# Shaping a minibinder against an ACT domain

Our target is an ACT domain-containing protein from Oscillibacter sp., and the sequence shown may be just one domain of it.

Target sequence: MVQPFNNMRSGRIITFYSLLKDKPGVLSTVLSLFAASGANILTINQSIPTNGCAAVTISAETSDMTVALDEMVERIISEREIIKFEILAG

The site pairs a helical face, carrying L27, S28, L31, S32, A35 and A36, with a strand running from N40 to Q46. Against it we place a 92-residue minibinder.

Starting binder: SDVEEVVLETRSFNEAARELLKELKKRKAKKLRVTVIFIDEDGEPEEERSGVIDAEELRRQIAGADEGGEIGAAAAILARAFYRSFLRALAQ

In silico complex, binder last:
């Protein structure tokens, strides 16, 4: 018996890498988009800023999101102060 | 005093942000020293982070914000406070 494939929604923790301008409000904007999309932010780790940019690694549970994962990513990437935003692991 | 202590036991940064927002409503202090104990699935402490936040700034940032904006602001201010506290510890 073959069950419907549903593992992308259940128990999925995704790690995101972002490179942000080190300006007030940039990180808050990104995290607000996570929260608004229903992503459960598990961890946030920031590296030492270099040349006015900060690398921030975010892991989140995505199984209960109210917005499709790729839609959330598109909203984040469209922010002007985001230099890079990518999924590291699914 | 000018700095009040807050200790939170949570499973995620999202939960820490929500709990911080609840504590913020109860308090008038200008600064909060927030310690978050991140617990695992078994309820065991996994990691502890601490830092000082400007509570007045957070109150201003969340004024008029929707729930997502409040959570985002609280999570960001915690992340920055933990990062700055970590840097200070390395310098000692």
């Amino acid at each position: 018996m073959v069950q419907p494939f549903n593992n992308m929604r259940s128990g999925r923790i995704i790690t995101f890498y972002s490179l942000l301008k080190d300006k007030p409000g940039v990180l808050s904007t990104v995290l607000s988009l996570f929260a608004a999309s229903g992503a459960n932010i598990l961890t946030i780790n920031q590296s030492i800023p270099t040349n006015g940019c900060a690398a921030v690694t975010i892991s989140a549970e995505t199984s209960d999101m109210t917005v499709a994962l790729d839609e959330m990513v598109e909203r984040i990437i469209s922010e002007r102060e985001i230099i890079k935003f990518e999924i590291l692991a699914g | 005093s000018d700095v009040e202590e807050v200790v939170l036991e949570t499973r995620s940064f999202n939960e820490a942000a929500r709990e911080l927002l609840k504590e913020l409503k109860k308090r008038k202090a200008k600064k909060l020293r927030v310690t978050v104990i991140f617990i695992d699935e078994d309820g065991e402490p996994e990691e502890e982070r601490s830092g000082v936040i400007d509570a007045e700034e957070l109150r201003r940032q969340i004024a008029g914000a929707d729930e997502g904006g409040e959570i985002g602001a609280a999570a960001a201010i915690l992340a920055r406070a933990f990062y700055r506290s970590f840097l200070r510890a390395l310098a000692q």

The start of the binder's first helix meets the target's strand, while its third helix lies across both helix and strand. Each round makes substitutions in the template, meaning the best design so far. All the structures and effects on binding we discuss come from computational prediction, with none measured in a laboratory.

## The strand edge and the third helix

We begin with N14T. Binder N14 rests against target N40 and I41 and hydrogen bonds to the I41 backbone. This substitution is predicted to strengthen binding greatly, and it becomes the template. Threonine keeps the backbone bonds, while binder R49 and G68 gain hydrogen bonds to the target's I44 backbone and S32, respectively. Its compact hydroxyl side chain may seat the binder better against the strand.

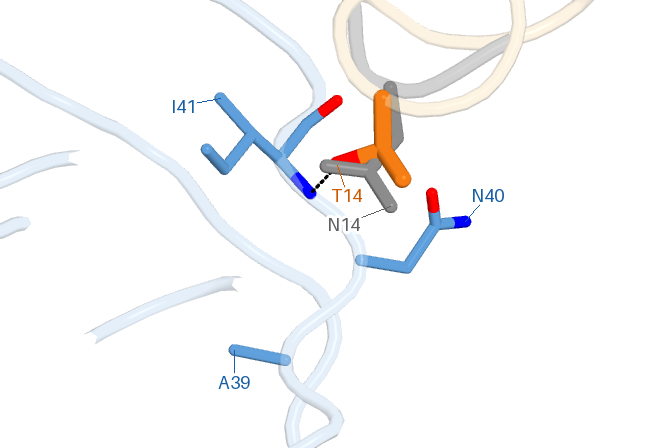
N14T beside target A39, N40 and I41, with the old side chain gray, the new one orange and target residues blue. Throughout, dashed lines are the polar contacts of just the one model drawn; some don't hold up in repeat predictions, and the text doesn't count them.

Round two combines F13Y, G68Y, A75F and Y83T. Binder F13 lies against target I41, T43 and I44, G68 bonds to S32, A75 grazes L31 and I44, and Y83 meets Q46. The modelled interface deteriorates sharply, with no reliable placement of the binder. Added aromatic bulk could crowd the site, but we cannot single out a substitution.

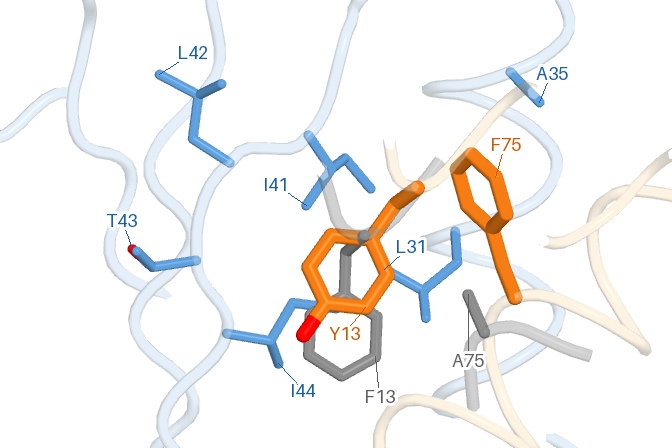
F13Y and A75F near target L31, A35 and I41 to I44.

Next come T14W, G72H, A73N and Y83S. Binder T14 bonds to target I41, G72 skims S28, L31 and S32, the A73 backbone bonds to S28, and Y83 contacts Q46. The set is expected to reduce affinity greatly. No dependable arrangement emerges, perhaps because large rings replace small residues close to the target.

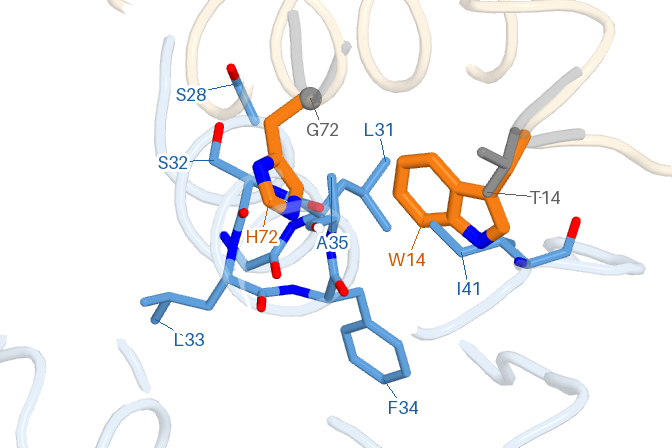
T14W and G72H overlaid on the template's pose, with target S28, V30 to A35 and I41.

## Facing the target's helix

Round four tries G68A, where the binder's glycine offers just a backbone hydrogen bond to target S32. The modelled interface improves, and we carry the alanine forward. The bond survives, and the new methyl group nestles against target A35 and A36. It probably fills a shallow nonpolar space, and alanine also favors a helix more than glycine does.

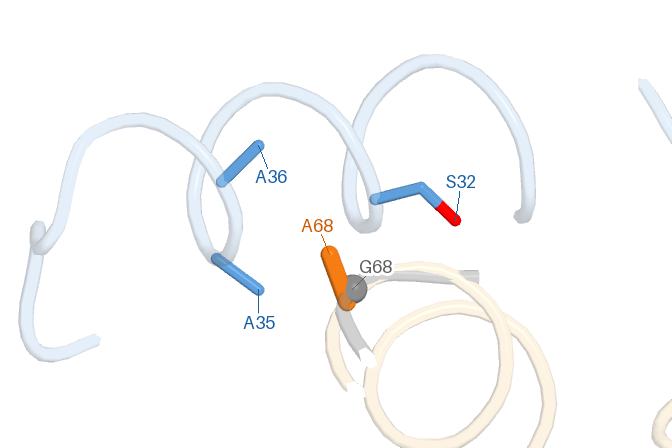
G68A with target S32, A35 and A36.

Now take A76F, at a binder alanine that sits against target L27 and S28. This is predicted to destabilize the complex severely. Phenylalanine touches the same residues, but the binder shifts, making contacts farther along its third helix and losing hydrogen bonds to target L42, N45 and S32. The ring seems too large for the original arrangement.

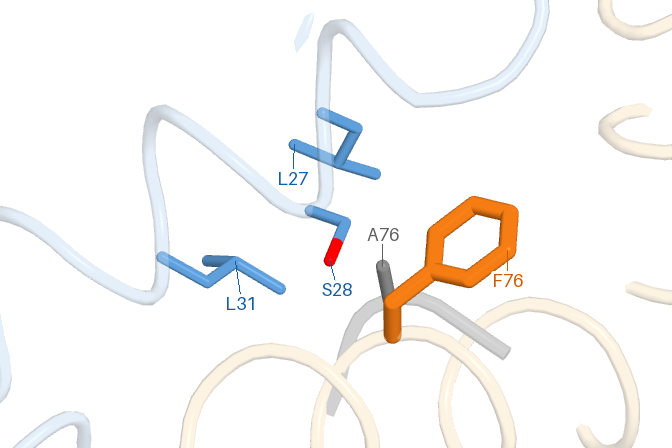
A76F with target L27, S28 and L31.

## A binder loop and the length of the third helix

E44R reverses a charge in a binder loop that has no persistent contact with the target. Predicted affinity is essentially unchanged, so the template stays. Arginine finds no partner either, which likely explains the indifference.

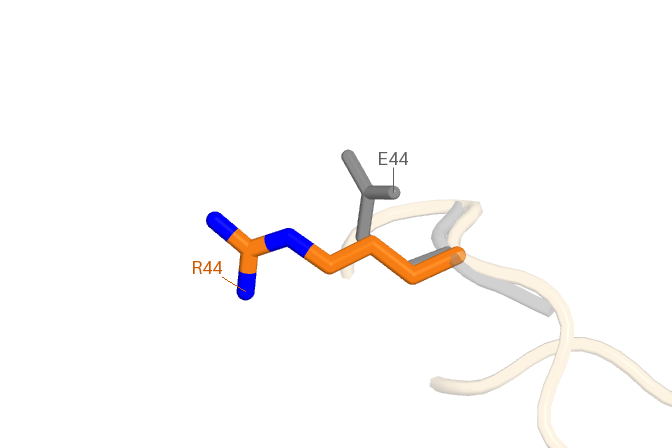
E44R, with no target residue near enough to draw.

Round seven brings R11M, A75Y, A76P and Y83R. Binder R11 brushes target L42, A75 grazes L31 and I44, and A76 meets L27 and S28. Y83 lies along Q46, S47 and P49, bonding to the backbone of S47 and I48. Binding is predicted to weaken drastically, and the binder's position becomes uncertain. Proline within a helix is a natural suspect, though the other substitutions may contribute.

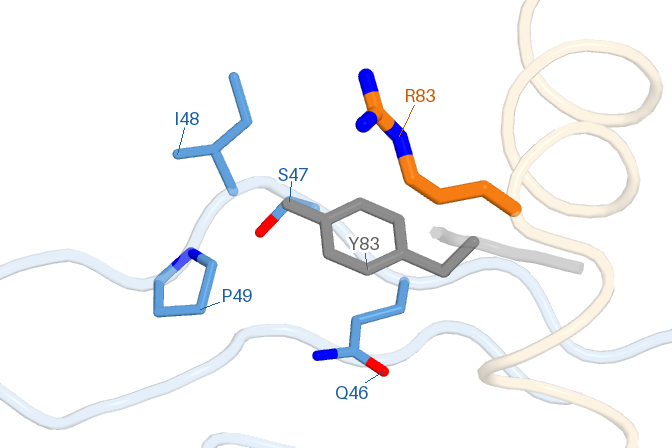
Y83R overlaid on the template's pose, with target Q46, S47, I48 and P49.

With G72Q we change only the binder glycine that skims target S28, L31 and S32. We see a steep deterioration of the modelled interface, with no trustworthy docking. The two helices probably approach too closely for a long side chain, which would also fit the earlier set containing histidine here.

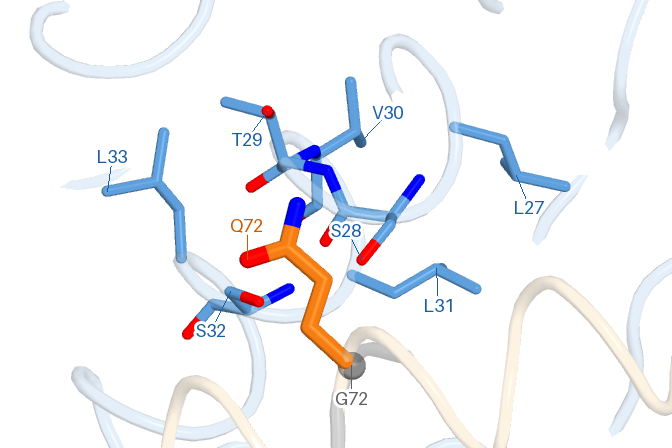
G72Q overlaid on the template's pose, with target L27 to L33.

## Between the target's helix and strand

A75M lengthens a binder side chain that only just reaches target L31 and I44. Expected affinity holds about level, and the template keeps alanine. Methionine settles against target L31 and I41, so there appears to be room here, although filling it is not enough alone.

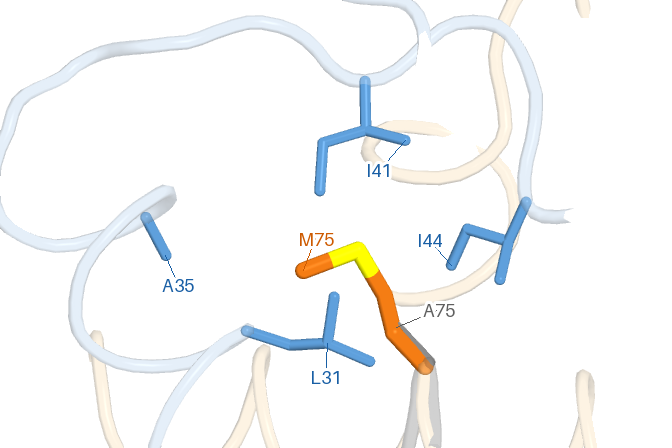
A75M with target L31, A35, I41 and I44.

Round ten joins F13M, R49Q, A79S and Y83L. Binder F13 covers target I41, T43 and I44, R49 bonds to N45, A79 touches I44, and Y83 spans Q46 to P49. The complex is predicted to be about as stable as before, so the template stands. M13 adds packing on target L42 and S79 stays against I44, but Q49 loses hold of the target and L83 retains only Q46. Gains and losses may cancel.

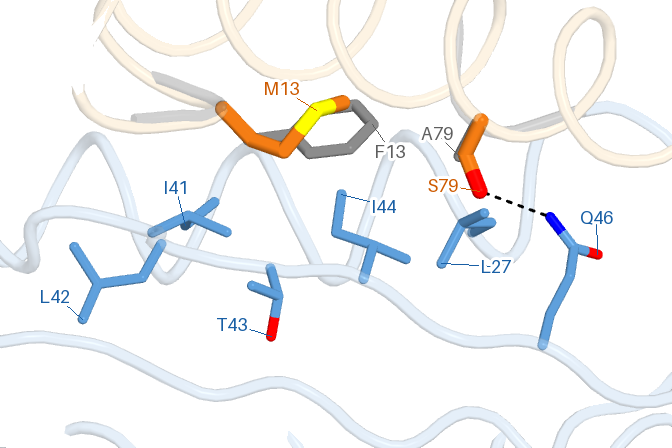
F13M and A79S with target L27, I41 to I44 and Q46.

Then we have T14N, P45V, A75L and Y83L. Binder T14 bonds to target I41, P45 has no regular partner, A75 grazes L31 and I44, and Y83 again spans Q46 to P49. A large reduction in affinity is expected. N14 keeps the backbone bonds, V45 stays clear, L75 packs against target L31 and I44, and L83 keeps only Q46. These contacts do not explain so large a drop. Undoing our first substitution is a plausible cause, though it is not isolated here.

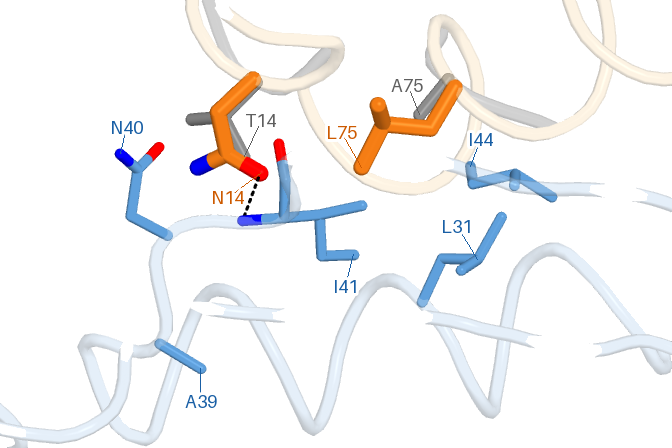
T14N and A75L with target L31, A39, N40, I41 and I44.

Round twelve combines F13M, A75M, A79S and Y83L. As before, binder F13 covers the target's strand, A75 lightly meets L31 and I44, A79 touches I44, and Y83 spans Q46 to P49. Together these substitutions are predicted to stabilize the complex, giving us a new template.

Both methionines now contact target I41 and I44, with M13 also reaching L42 and T43, and M75 reaching L31. Binder S79 hydrogen bonds to target Q46, L83 packs beside it, and binder L87 gains contact with target I48. Flexible nonpolar chains may fit this patch well together. Compared with round ten, this design adds M75 and retains R49, but no single substitution can take the credit.

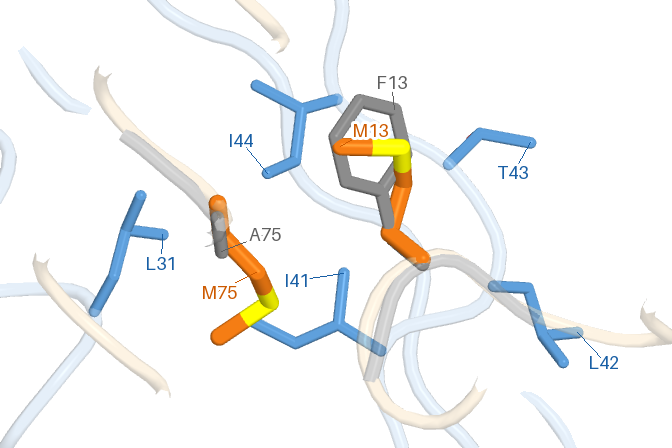
F13M and A75M with target L31 and I41 to I44.

## The rim of the interface

A76D puts a charge where the binder's alanine meets target L27 and S28. The modelled interface is about as good as before, and alanine stays. Aspartate keeps both contacts; binder R80 gains a salt bridge to target D22, while A73 loses its bond to S28. Set beside phenylalanine, this suggests that size matters more here than polarity.

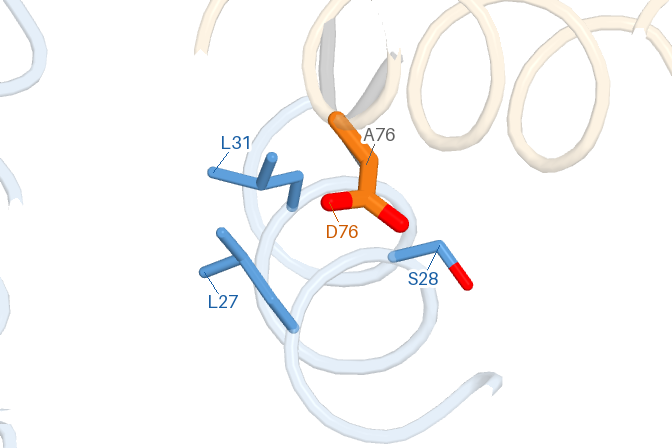
A76D with target L27, S28 and L31.

G69M replaces a binder glycine in glancing contact with target S32. Predicted binding hardly moves, and we keep the template. Methionine makes the same faint contact, so it probably points away from the site.

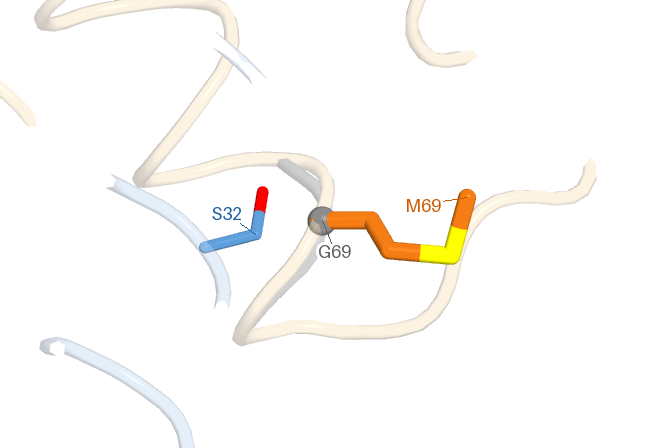
G69M beside target S32.

E41Q removes the charge from a binder loop residue with no lasting target contact. No real change in affinity is expected, and it is not adopted. Glutamine is equally unengaged, presumably lying outside the interface.

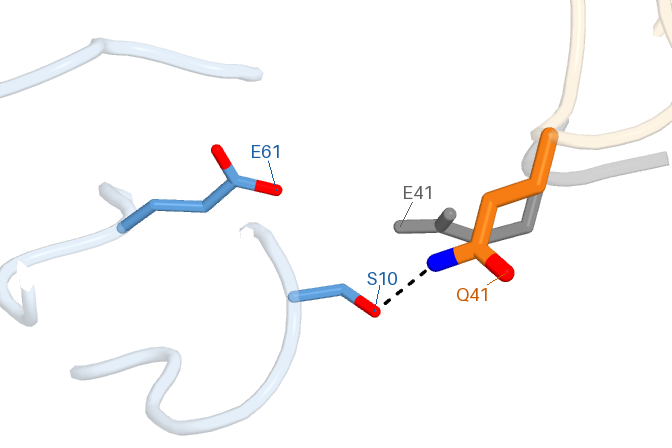
E41Q with target S10 and E61.

Round sixteen groups E19K, E41K, P45V and G69E. Of these binder residues, only G69 reaches the target, brushing S32. The predicted stability of the complex is much the same, leaving the template in place. E69 skims target S28 and S32 while the others remain out of contact, so these positions seem permissive.

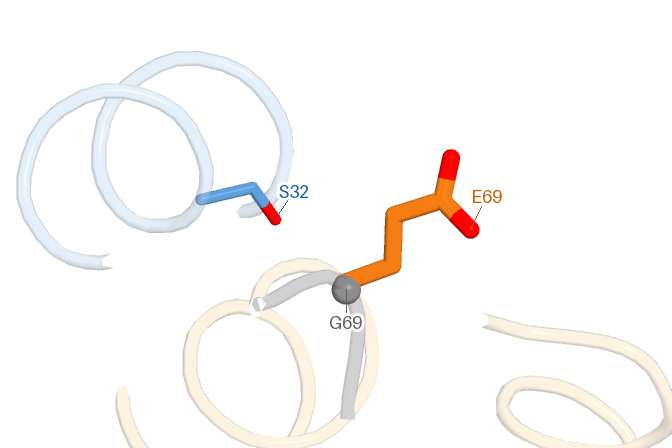
G69E beside target S32.

## What this target wants

The best design comes from round twelve and carries F13M, N14T, G68A, A75M, A79S and Y83L. It is predicted to bind far more strongly than the starting binder, with a confidently modelled interface.

Final binder: SDVEEVVLETRSMTEAARELLKELKKRKAKKLRVTVIFIDEDGEPEEERSGVIDAEELRRQIAGADEAGEIGAAMAILSRAFLRSFLRALAQ

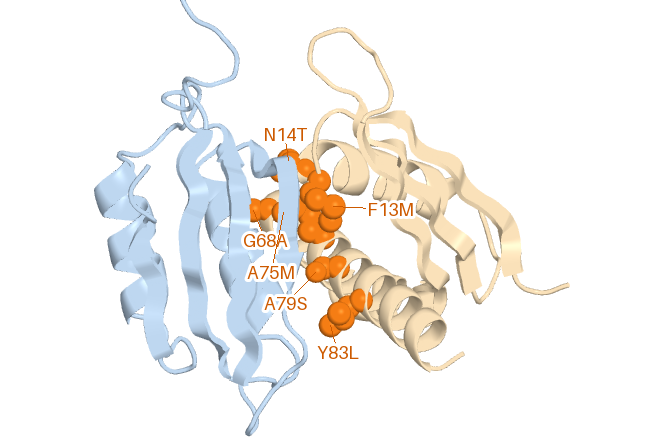
The final complex, with the target pale blue, the binder pale orange and side chains that differ from the start as orange spheres.

At the target's strand, the predictions favor backbone hydrogen bonds from binder positions 13 and 14, with threonine at 14 and a nonpolar side chain at 13. Binder S12 and R49 add hydrogen bonds to target N40 and N45. Against the target's helix, they favor small residues: alanine at binder position 68, glycine at 72, and alanine or aspartate at 76.

Over target L31, I41 and I44, they favor the binder's M13 and M75 as part of a set with S79 and L83, which meet target Q46. Binder positions 19, 41, 44, 45 and 69 appear to offer little leverage. Above all, the predictions argue against a long side chain at binder position 72 or a bulky ring at 76, where the two helices seem to leave little room.